The starting design is an 84-residue minibinder against a cytidyltransferase-like protein from the Bacteroidota/Chlorobiota group.

Target: MTDKTVMASGCFDLLHAGHIAFFKTAAKYGKLHVFLGRDENLKLLKGKAPYFSQEERKFMVGAVRFVEQAYIASGMGMLDFADDMRALKPDYFIVNSDGFTPGKK

Starting binder: MKTYKIIFIKGALGGILIEIEIENGDIKLLIFSKKSKSVKEIRVKSYKELVEALREVLSDLENIDEVLEFLEELFKFLEELEND

Predicted starting complex, target first:
């Protein structure tokens, strides 16, 4: 475990083992801060509202052992975390390819 | 000068890990395959070359176009941040 700051972003609706494995891997690089996409942003980007609200997703992700803290992303669009990244100044940003839907939109 | 490491995870339960280190315009990729237990190192000199390298490395992804679209926007943002 290091004192580095690690940032991840995503929807994380309907948490599953793949999400937990992703957090576990990301946390190996330091203190993991996870930013949850807003309900309205996900509706715009994916065409439907998430199953769990942003507050529920924040609560669930924040309870995961590997997550230092969960947040609601401050922005909208594909890079809804941009201002959050400016503020956090992470040492690492972690991306999971499983969070992207082929051919959608 | 700000340094970012971007960690790309393909198949979180047993796939490929790509570490991308960006420092003063120098970009280094370390590609770790859990299946083959191999490491490959690639060096590129621009974000454009980085995207081209990632397209080759991730060529078997069904969602490659969506992933690269996101990464291109991310790299543009990181470039702007570097100039701030």
């Amino acid at each position: 475990m290091t004192d580095k700051t690690v940032m991840a972003s995503g929807c994380f609706d309907l948490l599953h083992a793949g999400h937990i494995a992703f957090f576990k891997t990301a946390a190996k690089y330091g203190k993991l801060h996870v930013f949850l996409g807003r309900d309205e942003n996900l509706k715009l980007l994916k065409g439907k509202a998430p199953y769990f609200s942003q507050e529920e997703r924040k609560f669930m992700v924040g309870a995961v052992r590997f997550v230092e803290q969960a947040y609601i992303a401050s922005g909208m669009g594909m890079l809804d975390f941009a201002d959050d990244m400016r503020a956090l100044k992470p040492d690492y940003f972690i991306v999971n390819s499983d969070g992207f839907t082929p051919g959608k939109k | 000068m700000k340094t970012y490491k971007i960690i790309f995870i393909k198949g979180a339960l047993g796939g490929i890990l790509i570490e991308i280190e960006i420092e003063n315009g120098d970009i280094k990729l370390l590609i770790f395959s859990k299946k083959s237990k191999s490491v490959k190192e690639i060096r590129v000199k621009s974000y454009k070359e980085l995207v081209e390298a990632l397209r080759e490395v991730l060529s078997d992804l069904e969602n490659i176009d969506e992933v690269l679209e996101f990464l291109e926007e991310l790299f543009k943002f990181l470039e702007e941040l570097e100039n701030d």

The binder's first strand pairs with the target strand around Phe93 and Val95, placing binder Ile7 and Ile9 against target Phe22, Thr25, Tyr29 and Ile94. Its second helix covers a largely hydrophobic patch that includes target Leu79, Phe81, Phe93 and Phe100. All structures and effects described here are model predictions, untested by experiment. Mutations always refer to the binder, and each round modifies the running best.

## Round 1: K10H+L74F+F77D

Binder Lys10 grazes target Ser97, Leu74 packs against target Phe81 and Phe93, and Phe77 covers target Leu79, Ala82, Met85 and Arg86. Predicted binding is far weaker. His10 hydrogen-bonds to target Ser97 and Phe74 adds target Met85, while Asp77 forms a salt bridge with target Arg86 but abandons Ala82 and Met85. Replacing a ring with a charge may be costly, though no mutation is isolated.

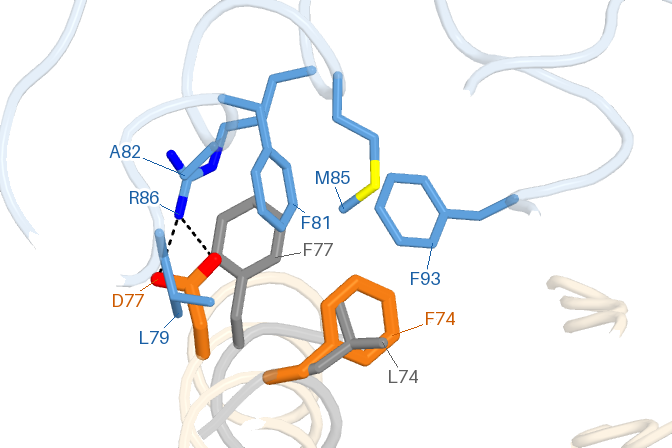
F77D and L74F near target Phe81, Arg86 and Phe93, with old side chains gray, new ones orange and target residues blue. These views use one predicted model apiece and draw its polar contacts as dashes; the text counts only contacts that most of the models share.

## Round 2: V67L

Binder Val67 rests on target Ser97 and Phe100. The mutation is predicted to be tolerated, with no clear gain. Leucine keeps only Phe100, while binder Ile9 gains a backbone hydrogen bond to target Ser97. The starting design remains the running best.

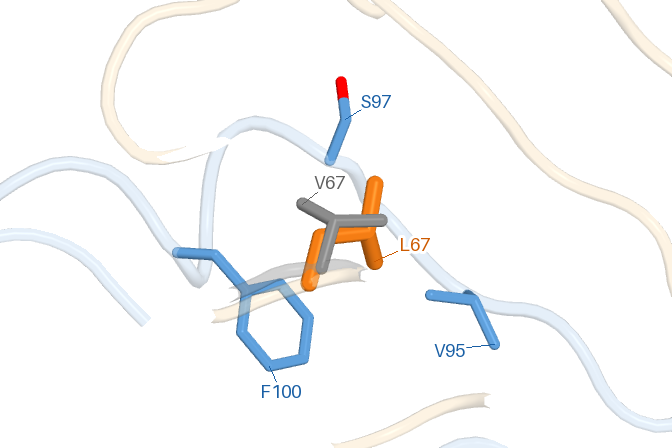
V67L beside target Val95, Ser97 and Phe100.

## Round 3: Y4M+F77H

Binder Tyr4 brushes target Met85, Pro90 and Asp91, and Phe77 lies across target Leu79, Ala82, Met85 and Arg86. The pair ranks about level and is not kept. Met4 packs against target Met85, Pro90 and Tyr92, while His77 retains only target Ala82, hydrogen-bonding to its backbone. Gains and losses may offset each other.

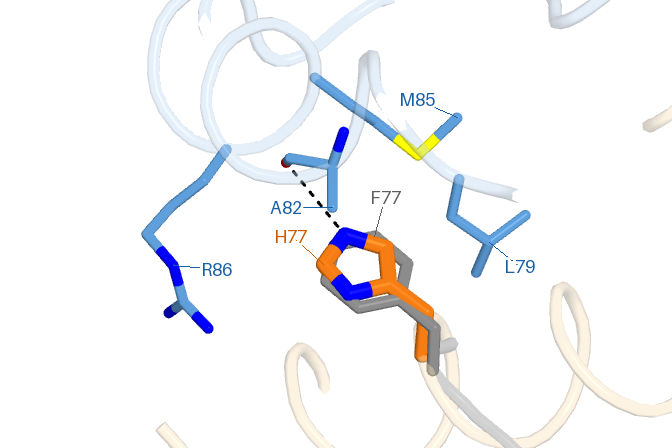
F77H among target Leu79, Ala82, Met85 and Arg86.

## Round 4: I7V+K10V+F70Y

Binder Ile7 contacts target Tyr29, Tyr92 and Ile94, and Lys10 skims target Ser97. Binder Phe70 nestles among target Met78, Leu79, Phe81, Phe93, Val95 and Phe100. Predicted binding is essentially unchanged, so the running best stands. Val7 loses target Tyr92 but preserves the strand pairing, Val10 stays peripheral, and Tyr70 loses target Phe93.

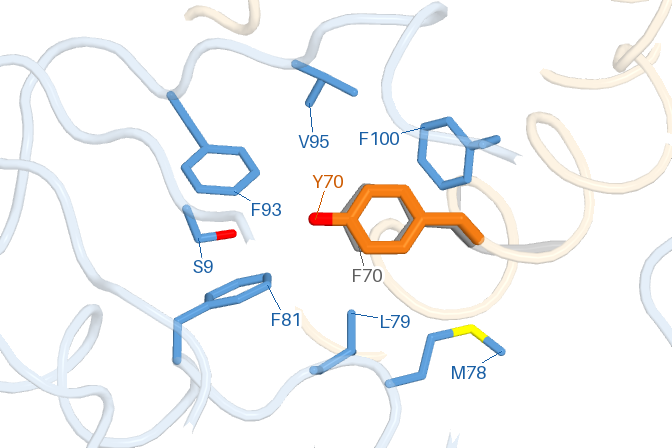
F70Y with target Leu79, Phe81, Phe93 and Phe100.

## Round 5: I7F+I9L

Binder Ile7 and Ile9 both pair with the target strand and pack against its Ile94. This variant ranks lower. Phe7 loses backbone pairing with target Phe93, and Leu9 loses both target Ile94 and its pairing with Val95. Beta-branched residues favor extended strands, so removing two plausibly loosens the shared sheet.

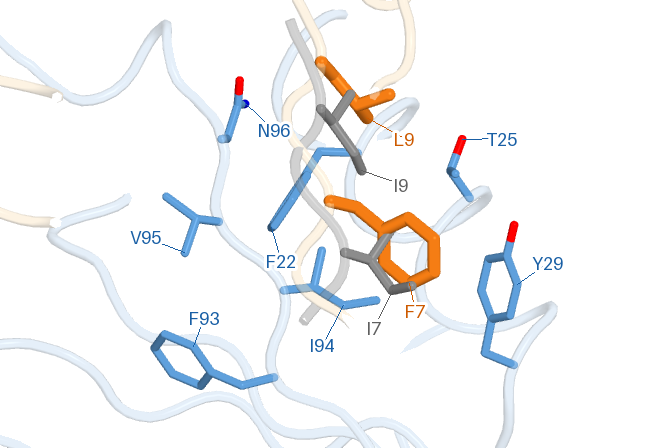
I7F and I9L near target Phe22, Tyr29 and Ile94.

## Round 6: F8I

Binder Phe8 lies against target Val95 and Ser97. The mutation is predicted to be advantageous and becomes the running best. Ile8 makes only slight contact with either, but binder Ile9 gains a backbone hydrogen bond to target Ser97. That bond also appears in round 2 without benefit, so isoleucine's preference for strands may matter more.

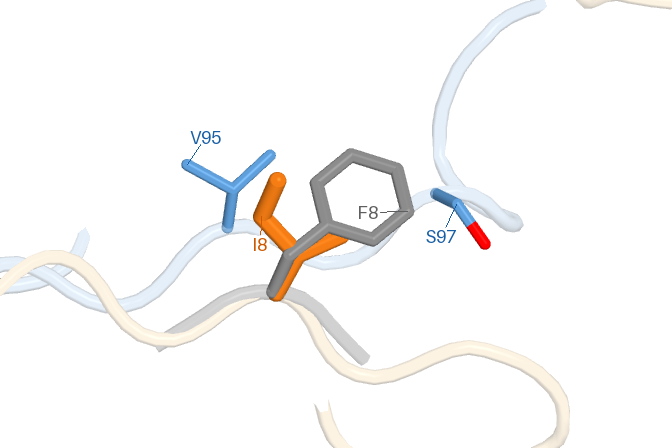
F8I beside target Val95 and Ser97.

## Round 7: F70Y

Binder Phe70 occupies the hydrophobic patch around target Phe81, Phe93 and Phe100. On its own, tyrosine ranks about the same and is not adopted. It again loses target Phe93, while binder Leu71 picks up target Val95. The site seems to accommodate a hydroxyl without rewarding it.

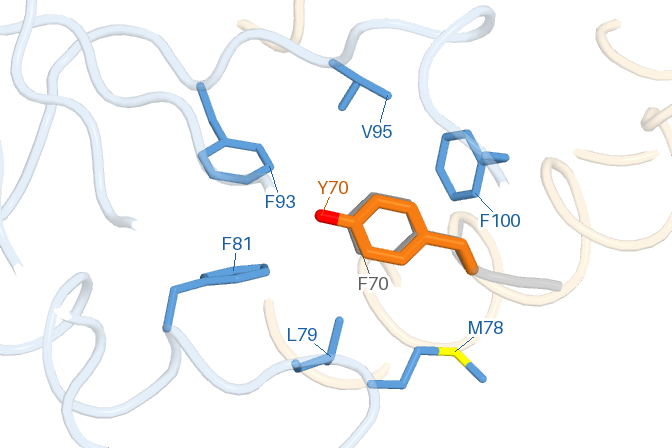
F70Y amid target Phe81, Phe93, Val95 and Phe100.

## Round 8: I8M+E62V+L74I

Binder Ile8 grazes target Val95 and Ser97, Glu62 leans on target Pro102, and Leu74 meets target Phe81 and Phe93. The result is a large predicted loss. Met8 remains marginal, Val62 has no stable target contact, and Ile74 loses target Phe81. Lost packing could contribute, as could isoleucine's poorer fit to a helix.

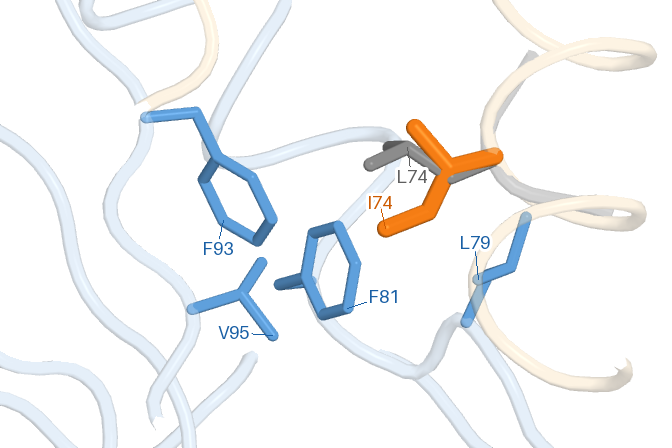
L74I near target Leu79, Phe81 and Phe93.

## Round 9: I8M+E62A

Binder Ile8 lightly touches target Val95 and Ser97, and Glu62 rests on target Pro102. The design is predicted to bind worse, though less severely than in round 8. Met8 packs against target Val95, Ala62 leaves the interface, and binder Glu19 stops packing against target Tyr29. Either the lost beta branch or the lost proline contact could be responsible.

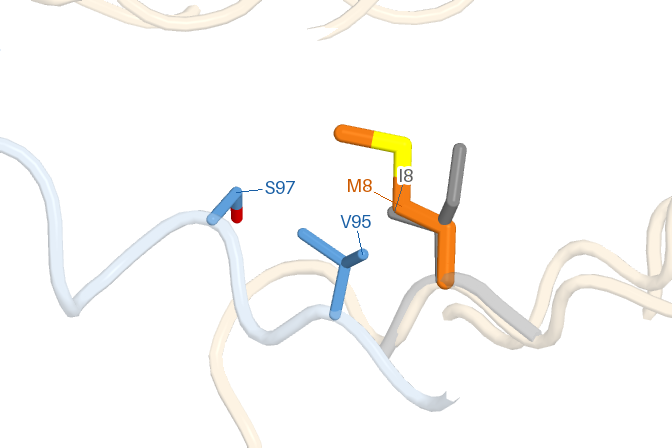
I8M next to target Val95 and Ser97.

## Round 10: E66D+E69W+L74I

Binder Glu66 touches target Pro102 and hydrogen-bonds to the backbone of target Gly103. Binder Glu69 contacts target Met78, and Leu74 contacts target Phe81 and Phe93. The combination ranks far lower. The shorter Asp66 exchanges its partners for target Phe100, while Trp69 and Ile74 keep the old contacts. The lost hydrogen bond is one suspect, and weakening the helix with aspartate and isoleucine is another.

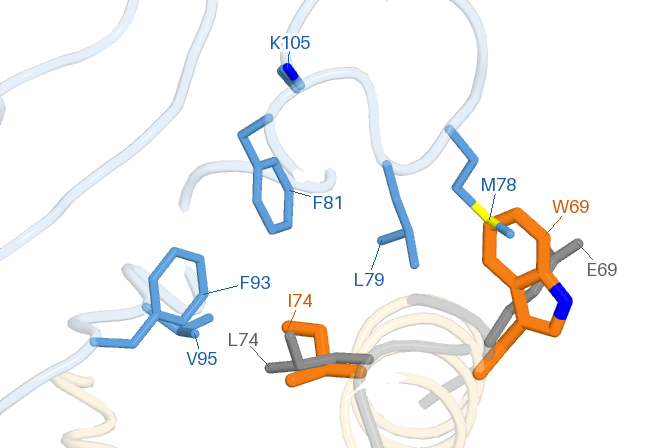
L74I and E69W near target Met78, Phe81 and Phe93.

## Round 11: I6V+I7V+K10V

Binder Ile6 brushes target Phe93 and Val95, Ile7 packs against target Tyr29, Tyr92 and Ile94, and Lys10 grazes target Ser97. Predicted binding is stronger, and all three mutations join the running best. The contacts do not explain why: Val7 loses target Tyr92, and binder Ala12 and Leu13 lose packing too. Valines may stabilize the strand, although I7V and K10V bring no gain in round 4's different context.

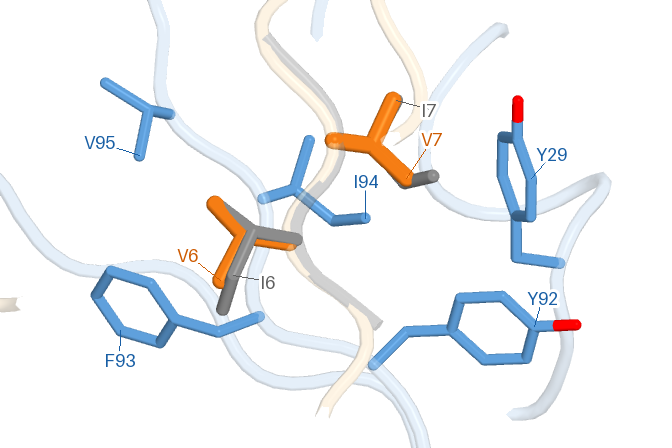
I7V and I6V along target Tyr92, Phe93, Ile94 and Val95.

## Round 12: N63I

Binder Asn63 hydrogen-bonds to the backbone of target Ser97 and Phe100, and packs against Phe100 and Pro102. The mutation is predicted to be neutral and is left behind. Ile63 gives up those bonds and rests on target Ser97, while binder Ile64 reaches target Phe100. New packing may compensate for the lost polar contacts.

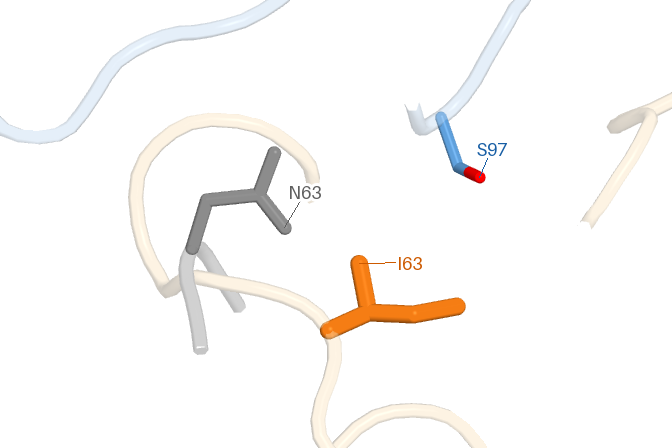
N63I near target Ser97, with the old binder overlaid on the new pose.

## Round 13: A12G

Binder Ala12, in a loop, sits against target Gly18. Removing its methyl group is predicted to be damaging. Gly12 has no lasting target contact, so the loss may reflect this small missing patch or a more flexible loop.

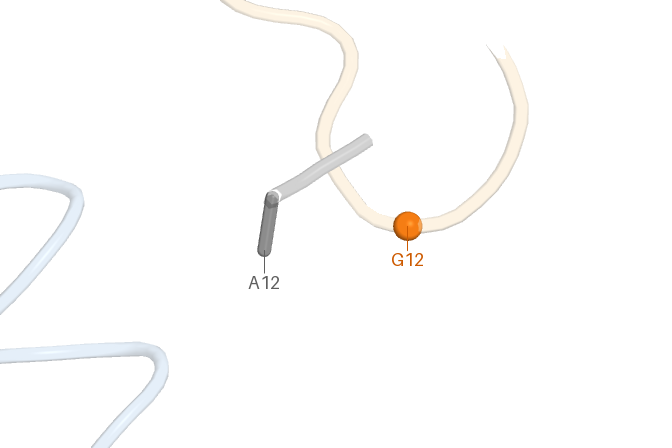
A12G, with the old binder overlaid on the new pose and no target residue close enough to draw.

## Round 14: V10D+V67A+L74F

Binder Val10 skims target Ser97, Val67 contacts target Ser97 and Phe100, and Leu74 contacts target Phe81 and Phe93. Together the mutations give a predicted loss. Asp10 hydrogen-bonds to target Ser97 but lies near target Asp98, Ala67 keeps only target Phe100, and Phe74 adds target Met85. Charge repulsion may contribute, along with thinner contact between the binder and the target's Ser97 to Pro102 loop.

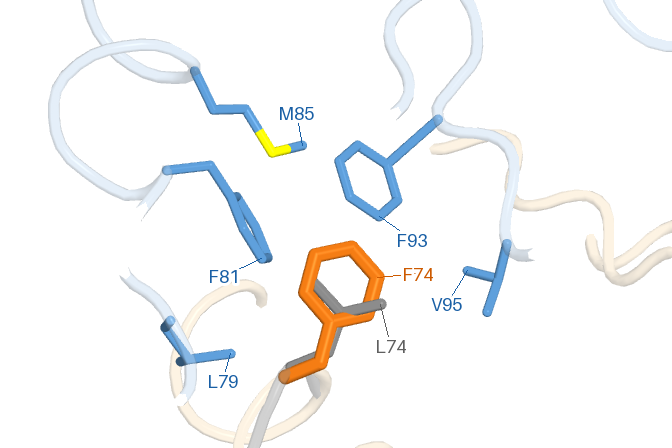
L74F among target Phe81, Met85 and Phe93.

## Round 15: V67L+L78Y

Binder Val67 packs against target Ser97 and Phe100, while Leu78 scarcely reaches target Met85. The pair ranks higher and becomes the running best. Leu67 keeps target Phe100, Tyr78 packs against target Met85, and binder Val10 settles onto target Ser97. An aromatic ring suits methionine, and V67L alone is neutral in round 2, which points toward Tyr78. The background has changed since then, however, so the credit is uncertain.

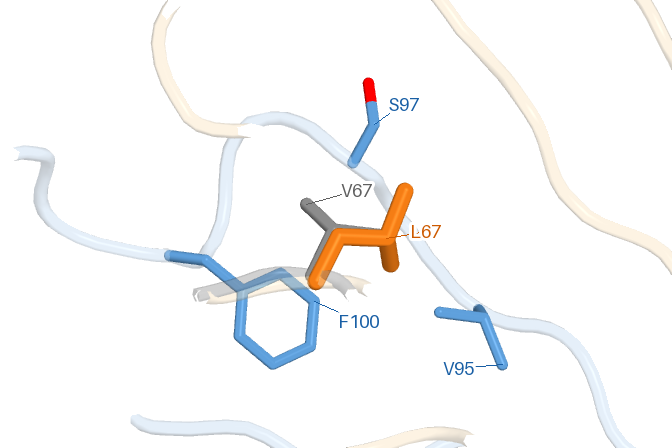
V67L near target Val95, Ser97 and Phe100.

## Round 16: A12G+N24K+F70Y

Binder Ala12 now only brushes target Gly18, Ala21 and Phe22, Asn24 has no stable target contact, and Phe70 fills the patch around target Phe81 and Phe93. Predicted binding hardly changes, and none is retained. Gly12 and Lys24 stay off the target, and Tyr70 again loses target Phe93. Glycine may cost less than in round 13 because alanine's contact is already faint, or the other mutations may mask its effect.

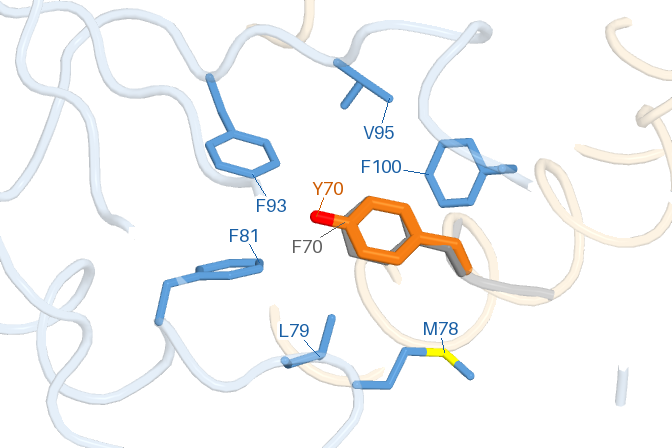
F70Y surrounded by target Met78, Phe81, Phe93 and Phe100.

## Round 17: E62D

Binder Glu62 rests against target Pro102. Aspartate is predicted to be tolerated without improving on the running best. It keeps the proline contact, unlike valine and alanine earlier, suggesting that either acidic side chain serves here.

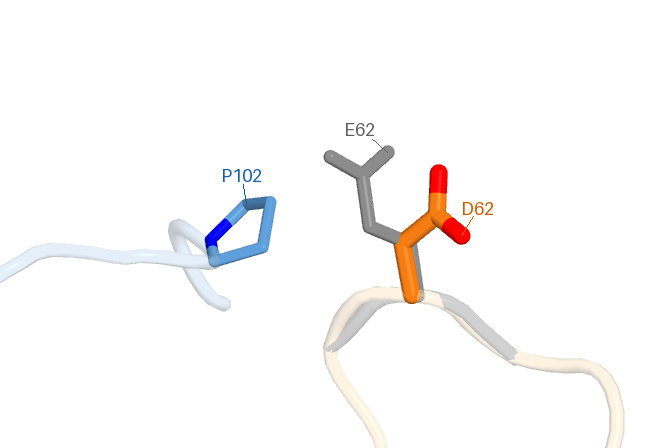
E62D beside target Pro102.

## Round 18: K5E

Binder Lys5 packs against target Tyr92 and pairs with the backbone of target Phe93. The charge reversal is predicted to bind worse and is dropped. Glu5 keeps both interactions, so contacts alone do not explain the loss. Repulsion from nearby target Asp91 is a possibility.

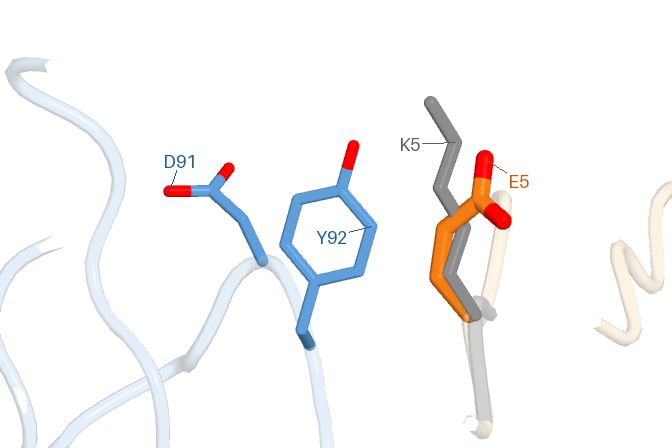
K5E near target Asp91 and Tyr92.

## The final design

The best design comes from round 15, carries I6V+I7V+F8I+K10V+V67L+L78Y, and ranks far higher than the start, with a confidently modelled interface.

Final binder: MKTYKVVIIVGALGGILIEIEIENGDIKLLIFSKKSKSVKEIRVKSYKELVEALREVLSDLENIDELLEFLEELFKFYEELEND

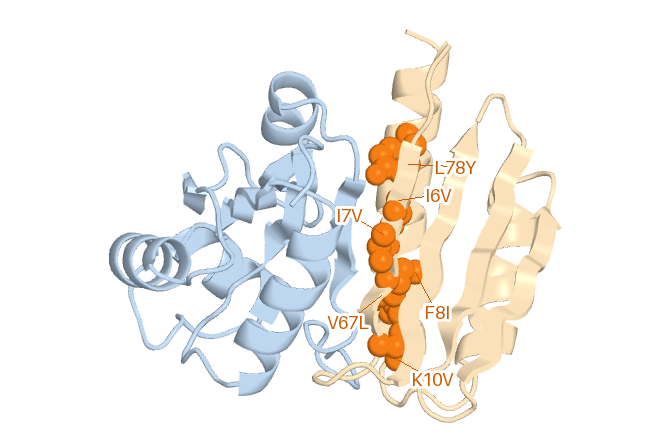
The final complex, with the target pale blue, the binder pale orange and mutated side chains as orange spheres.

The predictions favor a binder that extends the target's sheet. Binder positions 5, 7 and 9 supply the backbone pairing, with lysine preferred to glutamate at 5 and valine or isoleucine throughout 6 to 10. Small hydrophobic, beta-branched residues there fare better than variants with bulkier or unbranched replacements.

On the helix, the predictions favor an aromatic ring at binder 70, leucine at 74 against target Phe81 and Phe93, and phenylalanine at 77. Leucine at 67 with tyrosine at 78 covers target Phe100 and Met85. Near target Pro102, the better-ranked designs keep an acidic residue at binder 62 and glutamate at 66.

Glycine at binder 12 offers no predicted benefit and can be costly. Aspartate at 10, 66 or 77, and isoleucine or phenylalanine at 74, appear only in losing combinations, so they warrant caution even though none is tested alone.